Target: phosphocarrier protein from *Salisediminibacterium halotolerans*; the sequence may be one domain of it: MQLTVKTPIFGDNATKITEVAGKYPGKVLVKKDHWVVEAKSLLGLLALALQPGDTVEVELEGDVDNKVVDELVETGLFA

Starting antibody Fv, VH and VL, each numbered sequentially: VH: DVQLQESGPSLVKPSQTLSLTCSVTGDSININPWSWIRKFPGNRLEYMGFVLFDGTAIYNPSLKSRISITRDTSKNQYYLDLNSVTTEDTATYYCANLLFDYWGQGTLVTVSA VL: DIVLTQSPATLSVTPGNSVSLSCRASQSISSVLHWYQQKSHESPRLLIKYASTLMSGIPSRFSGSGSGTDFTLSINSVETEDFGMYFCQQSYGDTATFGGGTKLEIK

Everything here is computed, not measured: the structures are models, and each change in binding reflects how a structure prediction model scores that mutant's interface, so whether any of these designs really binds is unknown.

### Mutant 1: CDR-H2, H3, L2 and L3

We begin with four substitutions: VH Phe53 to Tyr, VH Tyr102 to Phe, VL Tyr50 to Arg and VL Asp94 to Glu. In the starting design, VH Phe53 packs against target Phe10 and Gln51, and VH Tyr102 against target Trp35. VL Tyr50 does more: its backbone hydrogen-bonds to target Lys27, while its side chain lies on Val37 and Glu38 and bonds to the backbone of Glu38. VL Asp94 sits only loosely near target Leu42 and Leu43.

The mutant is expected to be a much weaker binder, and the starting design stays as the reference. The model finds no trustworthy placement for the new side chains. Arg50 would bring positive charge close to target Lys27, a likely cost, but the four changes cannot be separated.

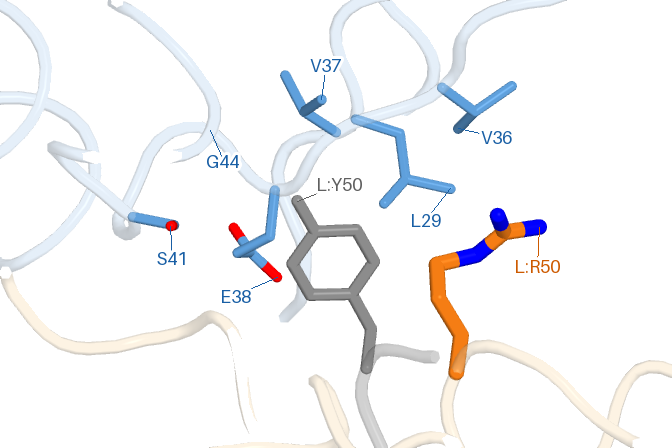
VL Tyr50 to Arg, with the old side chain gray, the new one orange and target residues, including Val37 and Glu38, blue. Here and below, any dashes link polar atoms that lie close in one sampled model; the description keeps to bonds found in a majority of the models.

### Mutant 2: CDR-H2, H3 and L3

Now VH Phe53 to Trp, VH Tyr102 to Trp and, again, VL Asp94 to Glu. The old residues make the contacts just described.

By the model, this mutant is more likely to bind, and it becomes the reference. VH Trp53 keeps Phe10 and Gln51 and adds target Ala49; VH Trp102 still packs on Trp35; VL Glu94 now rests on Leu42. The larger aromatic surface of Trp53 probably helps, though no single substitution can claim the gain.

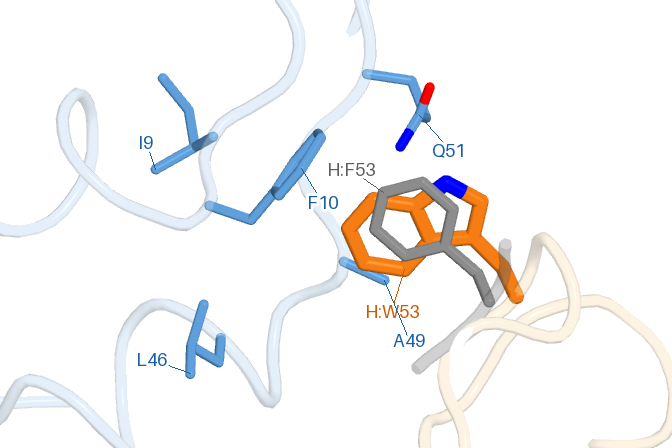
VH Phe53 to Trp, shown with target Phe10, Ala49 and Gln51.

### Mutant 3: CDR-H1

A single substitution: VH Pro33 to Gln. Pro33 packs against target Ala47.

The prediction barely moves: this mutant is about as likely to bind as the reference, which stays. Gln33 simply replaces one packing contact on Ala47 with another, which fits the flat result.

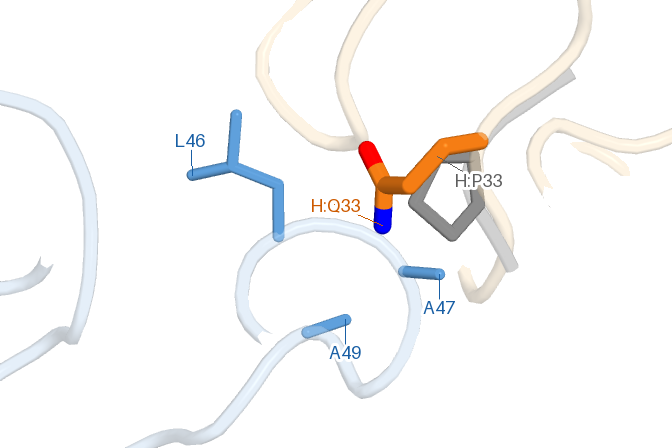
VH Pro33 to Gln, shown with target Leu46, Ala47 and Ala49.

### Mutant 4: CDR-H1, H3, L1 and L3

VH Pro33 to Gln returns, joined by VH Phe100 to Val, VL Ser31 to Tyr and VL Thr95 to Leu. Phe100 has no lasting contact with the target. VL Ser31 is only marginally close to Lys27, and VL Thr95 to Leu43.

Modelled as a stronger binder, this mutant becomes the reference with all four substitutions. The side chain of VH Gln33 now hydrogen-bonds to the backbone of target Ala47. VH Leu98 and Leu99 both pick up Leu43, and Leu99 also reaches Gly44, but contacts with Leu46 and Trp35 are lost, as is the VL Tyr50 backbone bond to Lys27. VL Tyr31 merely comes near Pro25, and neither Val100 nor Leu95 holds a steady contact. Since Gln33 alone changes little, the gain must depend on the other substitutions or on the combination; the contacts don't say which.

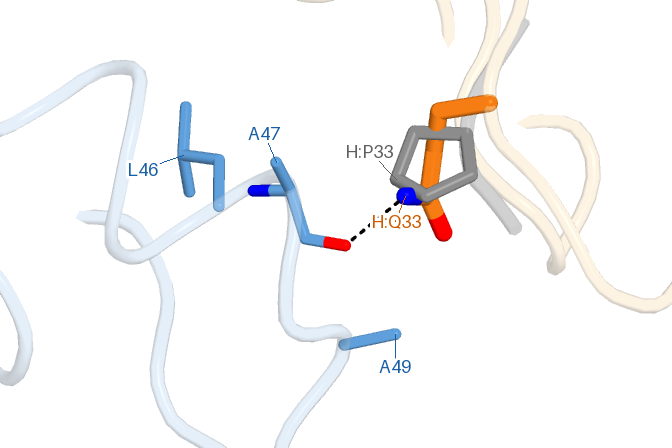
VH Pro33 to Gln in the four-substitution mutant, shown with target Leu46, Ala47 and Ala49.

### Mutant 5: CDR-H2

VH Thr56 to Ser is next. Thr56 has no steady contact with the target.

No real change is predicted, and the reference stands. Ser56 makes no steady contact either: a small polar residue replaces another, away from the target.

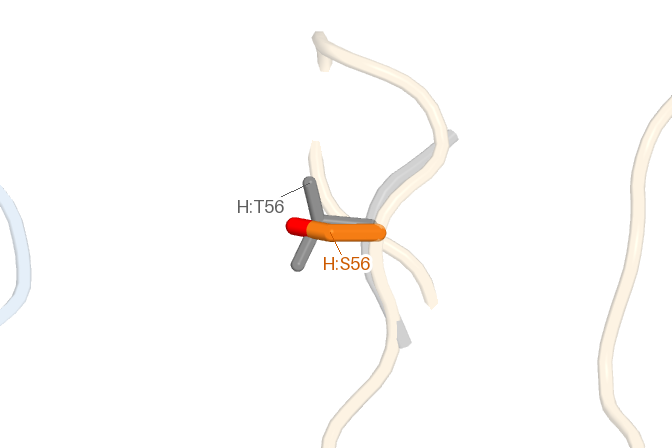
VH Thr56 to Ser, with no target residue close enough to be drawn.

### Mutant 6: CDR-H3 and L1

Three substitutions: VH Leu98 to Arg, VH Leu99 to Tyr and VL Val32 to Ala. VH Leu98 packs on target Leu43 and Ala47; VH Leu99 covers Leu43, Gly44 and Ala47; VL Val32 sits against Ser41.

The model expects a far weaker binder, so the reference is kept. None of the three new residues gets a reliable position. Arg98 would place a charge against a mostly nonpolar patch, which is a plausible problem, but the blame cannot be divided.

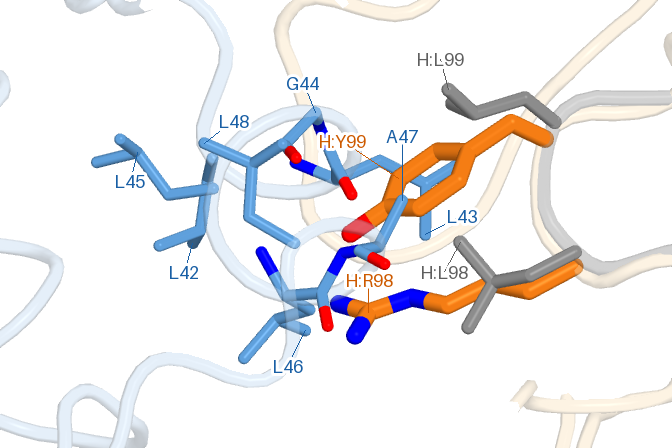
VH Leu98 to Arg and Leu99 to Tyr, laid onto the earlier design's pose, with target residues including Leu43, Gly44 and Ala47.

### Mutant 7: CDR-L1

One substitution: VL Tyr31 to His. In the reference, Tyr31 is only loosely near target Pro25.

This mutant is predicted to bind more strongly and becomes the reference. His31 packs on target Lys27 and Glu38 and hydrogen-bonds to Glu38. With nothing else changed, the gain belongs to this substitution; a polar ring that engages acidic Glu38 is the likely reason.

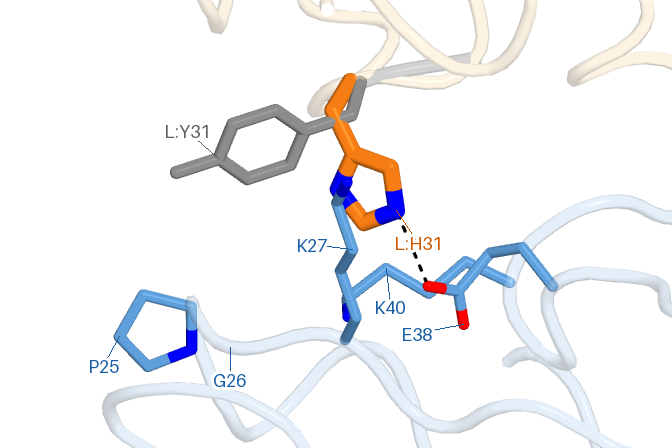
VL Tyr31 to His, shown with target Pro25, Lys27 and Glu38.

### Mutant 8: CDR-L2

VL Tyr50 to Thr tests a position we have already met. Here Tyr50 packs on target Val37 and Glu38, and its side chain hydrogen-bonds to the Glu38 backbone.

By the model, the mutant is less likely to bind, and the reference remains. Thr50 packs on Lys27 and bonds to it through its backbone, and neighbouring VL Lys49 gains a side-chain bond to the backbone of Val36. These do not seem to make up for the lost aromatic surface on Val37 and Glu38.

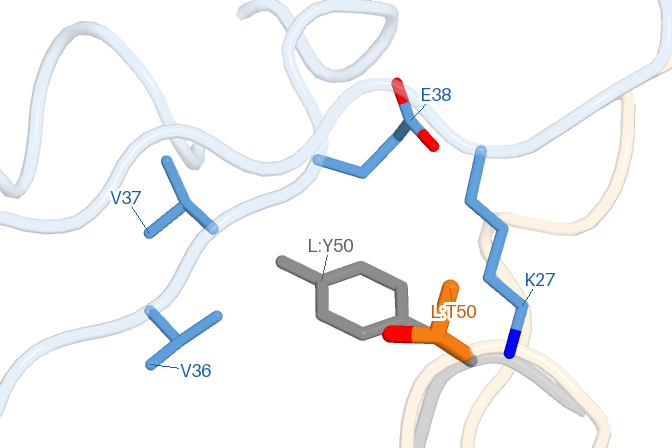
VL Tyr50 to Thr, shown with target Lys27, Val36, Val37 and Glu38.

### Mutant 9: CDR-L1, L2 and L3

Four VL substitutions: Ser30 to Glu, Val32 to Leu, Tyr50 to Arg and Glu94 to Phe. Ser30 is marginally close to target Lys40, Val32 packs on Ser41, Tyr50 holds Val37 and Glu38, and Glu94 hovers near Leu42 and Leu43.

It is expected to be a much weaker binder; the reference is unchanged. No new side chain can be placed with confidence. Losing Tyr50 probably contributes, since Thr at that position is also predicted to weaken binding, but the other three may matter too.

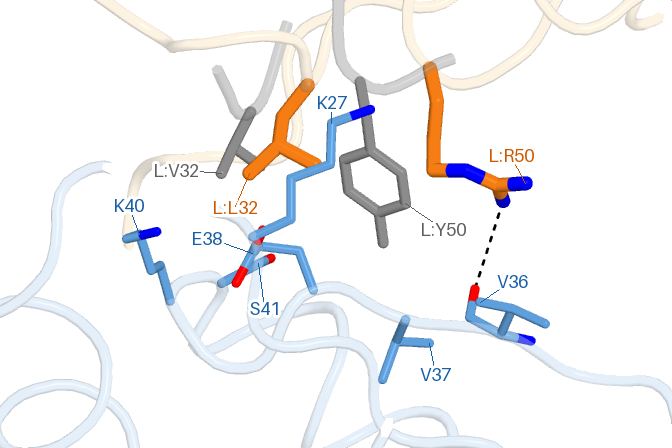
VL Tyr50 to Arg and Val32 to Leu, shown with target Val37, Glu38 and Ser41.

### Mutant 10: CDR-H1, H3 and L3

The substitutions are VH Asn32 to Leu, VH Leu99 to Asp, VL Glu94 to Ile and VL Ala96 to Pro. VH Leu99 has the real contacts, on target Leu43, Gly44 and Ala47. VH Asn32 is just within reach of Trp35, VL Glu94 of Leu42 and Leu43, and VL Ala96 of Leu43.

The model predicts a large loss of binding, and the reference holds. Again there is no dependable arrangement to read. Asp99 would set a negative charge against nonpolar residues, a likely but unproven cause.

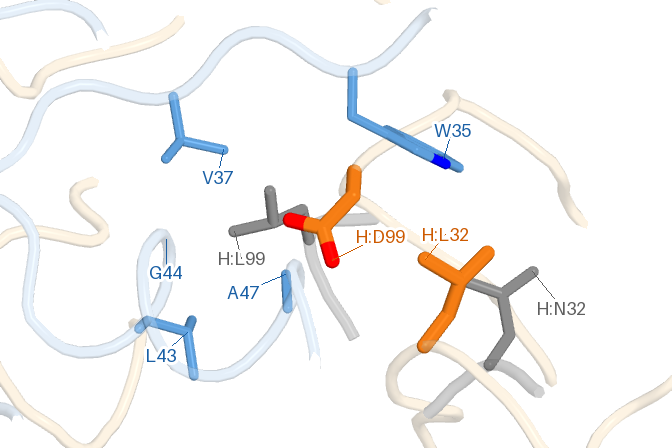
VH Leu99 to Asp and Asn32 to Leu, laid onto the earlier design's pose, with target residues including Trp35, Leu43 and Ala47.

### Mutant 11: CDR-H3, L1, L2 and L3

Here we have VH Asp101 to Glu, VL Ser30 to Leu, VL Tyr50 to Ser and VL Glu94 to Lys. VL Tyr50 is again the main contact, on Val37 and Glu38. VH Asp101 lies at the edge of Trp35, VL Ser30 near Lys40, and VL Glu94 near Leu42 and Leu43.

Much weaker binding is expected, and the reference stays. The new residues have no trustworthy positions. Small Ser50 cannot supply the aromatic surface of Tyr50, which may explain part of the drop.

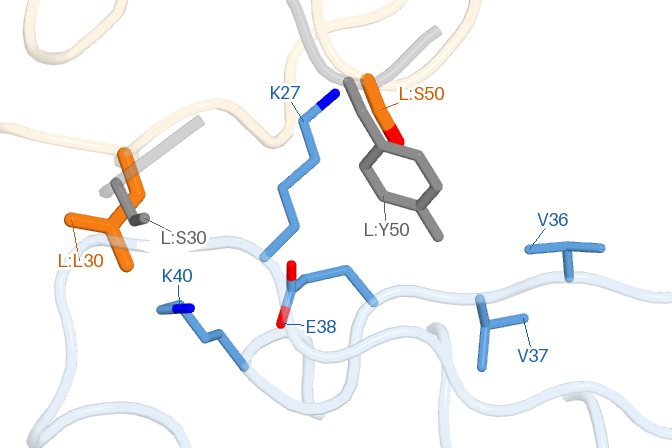
VL Tyr50 to Ser and Ser30 to Leu, shown with target Val37, Glu38 and Lys40.

### Mutant 12: CDR-H1

VH Asn32 to Leu now comes alone. Asn32 only just approaches target Trp35.

This mutant is more likely to bind, by the model, and becomes the reference. Yet Leu32 has no steady contact with the target, so the contacts do not explain the gain. The result does suggest that the large loss in mutant 10 came from its other substitutions.

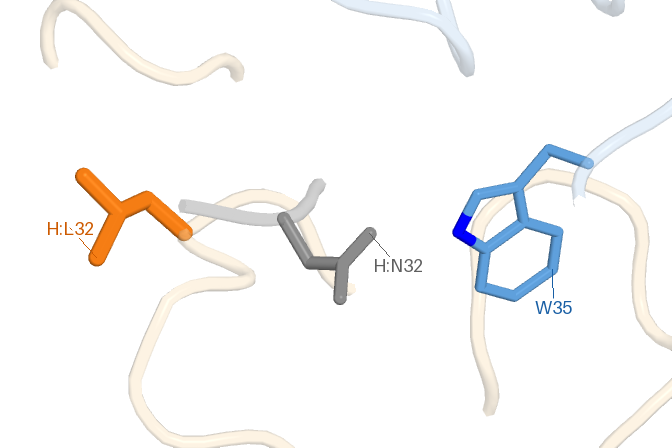
VH Asn32 to Leu, shown with target Trp35.

### Mutant 13: CDR-H1 and L2

The four substitutions are VH Ile31 to Ser, VH Gln33 to Asn, VL Tyr50 to Arg and VL Ser52 to Arg. VH Ile31 is marginal to Trp35, while the Gln33 side chain bonds to the backbone of target Leu46. VL Tyr50 packs on Val37 and Glu38, bonds to the Glu38 backbone and, through its own backbone, to Lys27. The VL Ser52 side chain also bonds to Lys27.

The mutant is predicted to be a far weaker binder, and the reference is retained. VH Asn33 keeps the Leu46 bond, and Ser31 comes near Ala49. VL Arg50 moves to Val36, packing there and bonding to its backbone, while Arg52 ends up close to Lys27. Those like charges probably repel. VL Ser91 and Gly93 also lose hydrogen bonds to Ser41 and Leu43.

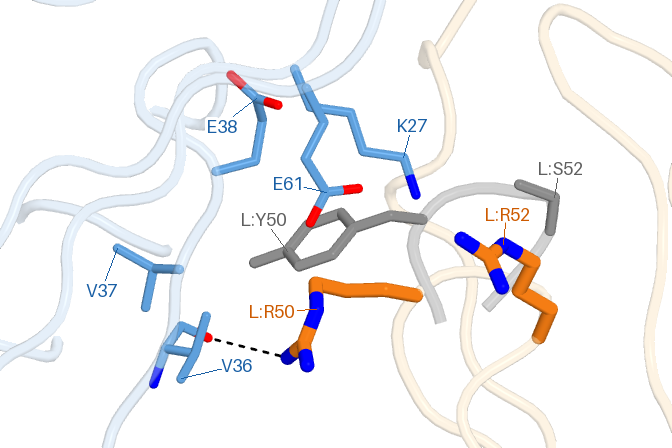
VL Tyr50 to Arg and Ser52 to Arg, shown with target Lys27, Val36 and Glu38.

### Mutant 14: CDR-L1 and L3

Four VL substitutions: His31 to Lys, Val32 to Tyr, Ser91 to Asp and Gly93 to Arg. His31 packs on target Lys27 and Glu38 and bonds to Glu38; Val32 packs on Ser41. Ser91 bonds to Ser41 through both backbone and side chain and packs on Leu43, while Gly93 pairs backbone to backbone with Leu43.

A much weaker binder is expected; the reference does not change. The model offers no reliable pose. Lys31 would add positive charge beside Lys27, one possible cause among four.

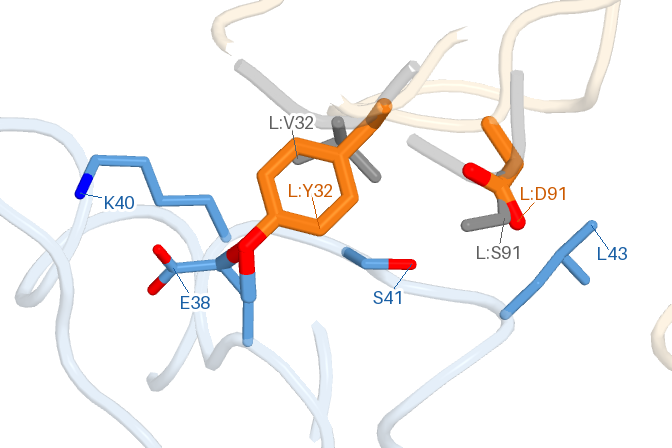
VL Ser91 to Asp and Val32 to Tyr, shown with target Ser41 and Leu43.

### Mutant 15: CDR-L1

VL His31 to Tyr reverses an earlier substitution in the present reference. His31 has the Lys27 and Glu38 contacts just described.

The two are predicted to bind about equally well, so His31 stays. Tyr31 now makes the same contacts, including the hydrogen bond to Glu38. Either polar aromatic ring seems able to do this job here, so His's earlier advantage appears to depend on context.

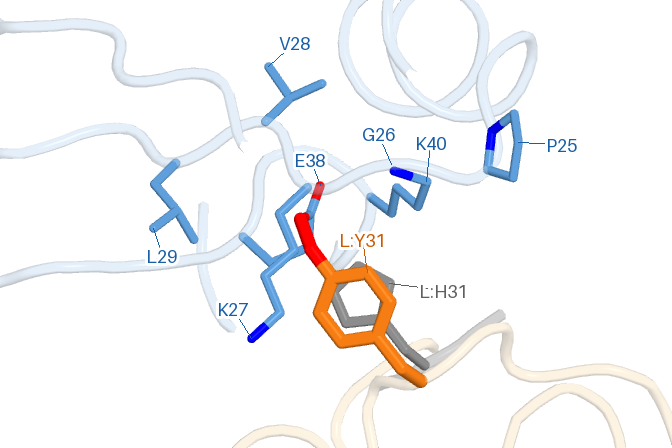
VL His31 to Tyr, shown with target Lys27, Glu38 and Lys40.

### Mutant 16: CDR-H2

VH Thr56 to Ser returns in the newer reference. Thr56 still has no steady target contact.

The forecast is level once more, and Thr56 is kept. Ser56 makes no steady contact, as before.

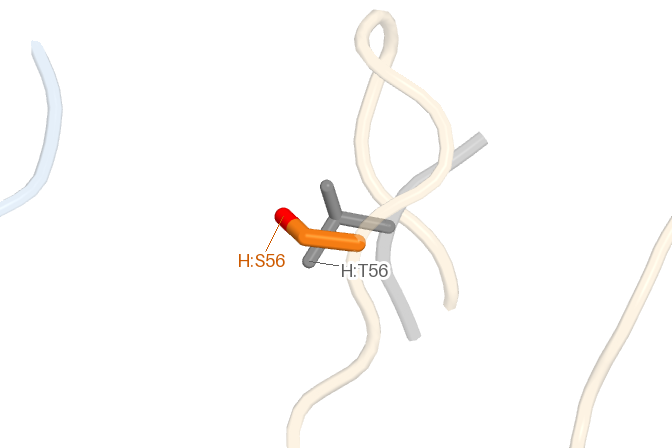
VH Thr56 to Ser in the later reference, with no target residue close enough to be drawn.

### The final design

The best design overall is mutant 12, predicted to be a much stronger binder than the start: VH: DVQLQESGPSLVKPSQTLSLTCSVTGDSINILQWSWIRKFPGNRLEYMGFVLWDGTAIYNPSLKSRISITRDTSKNQYYLDLNSVTTEDTATYYCANLLVDWWGQGTLVTVSA VL: DIVLTQSPATLSVTPGNSVSLSCRASQSISHVLHWYQQKSHESPRLLIKYASTLMSGIPSRFSGSGSGTDFTLSINSVETEDFGMYFCQQSYGELATFGGGTKLEIK

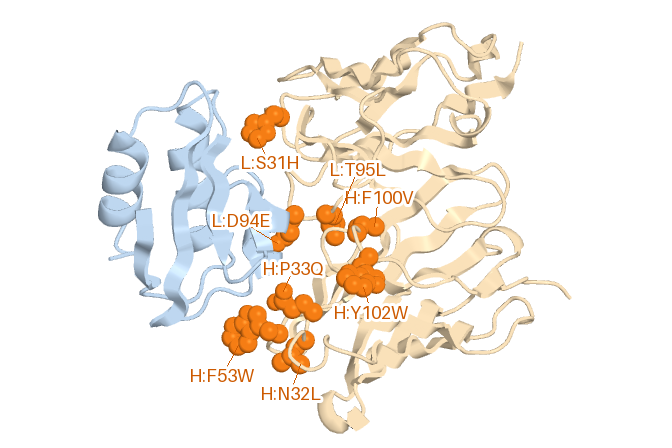
The whole final complex, with the target pale blue, the binder pale orange and the side chains that differ from the start as orange spheres.

### What this target wants from a binder

The predictions favor nonpolar VH side chains over target Leu43, Leu46 and Ala47. Phe50, Leu98 and Leu99 fill that role; Phe50 was never varied, and charged replacements at 98 and 99 appear only in much weaker combinations. A broad aromatic at VH 53, near Ala49 and Gln51, looks favorable, as does Gln33 bonding to the target backbone, though neither is credited alone.

On the VL side, Tyr50 is the clearest requirement: Thr alone weakens predicted binding, and every set containing Arg or Ser there does far worse. His or Tyr at 31 suits Lys27 and Glu38. Small, polar Ser52 and Ser91 bond to Lys27 and Ser41, and are best kept. Avoid adding positive charge near Lys27; the evidence comes from combined substitutions, but it is consistent. VH Leu32 helps for reasons the contacts do not show, and VH 56 tolerates Thr or Ser.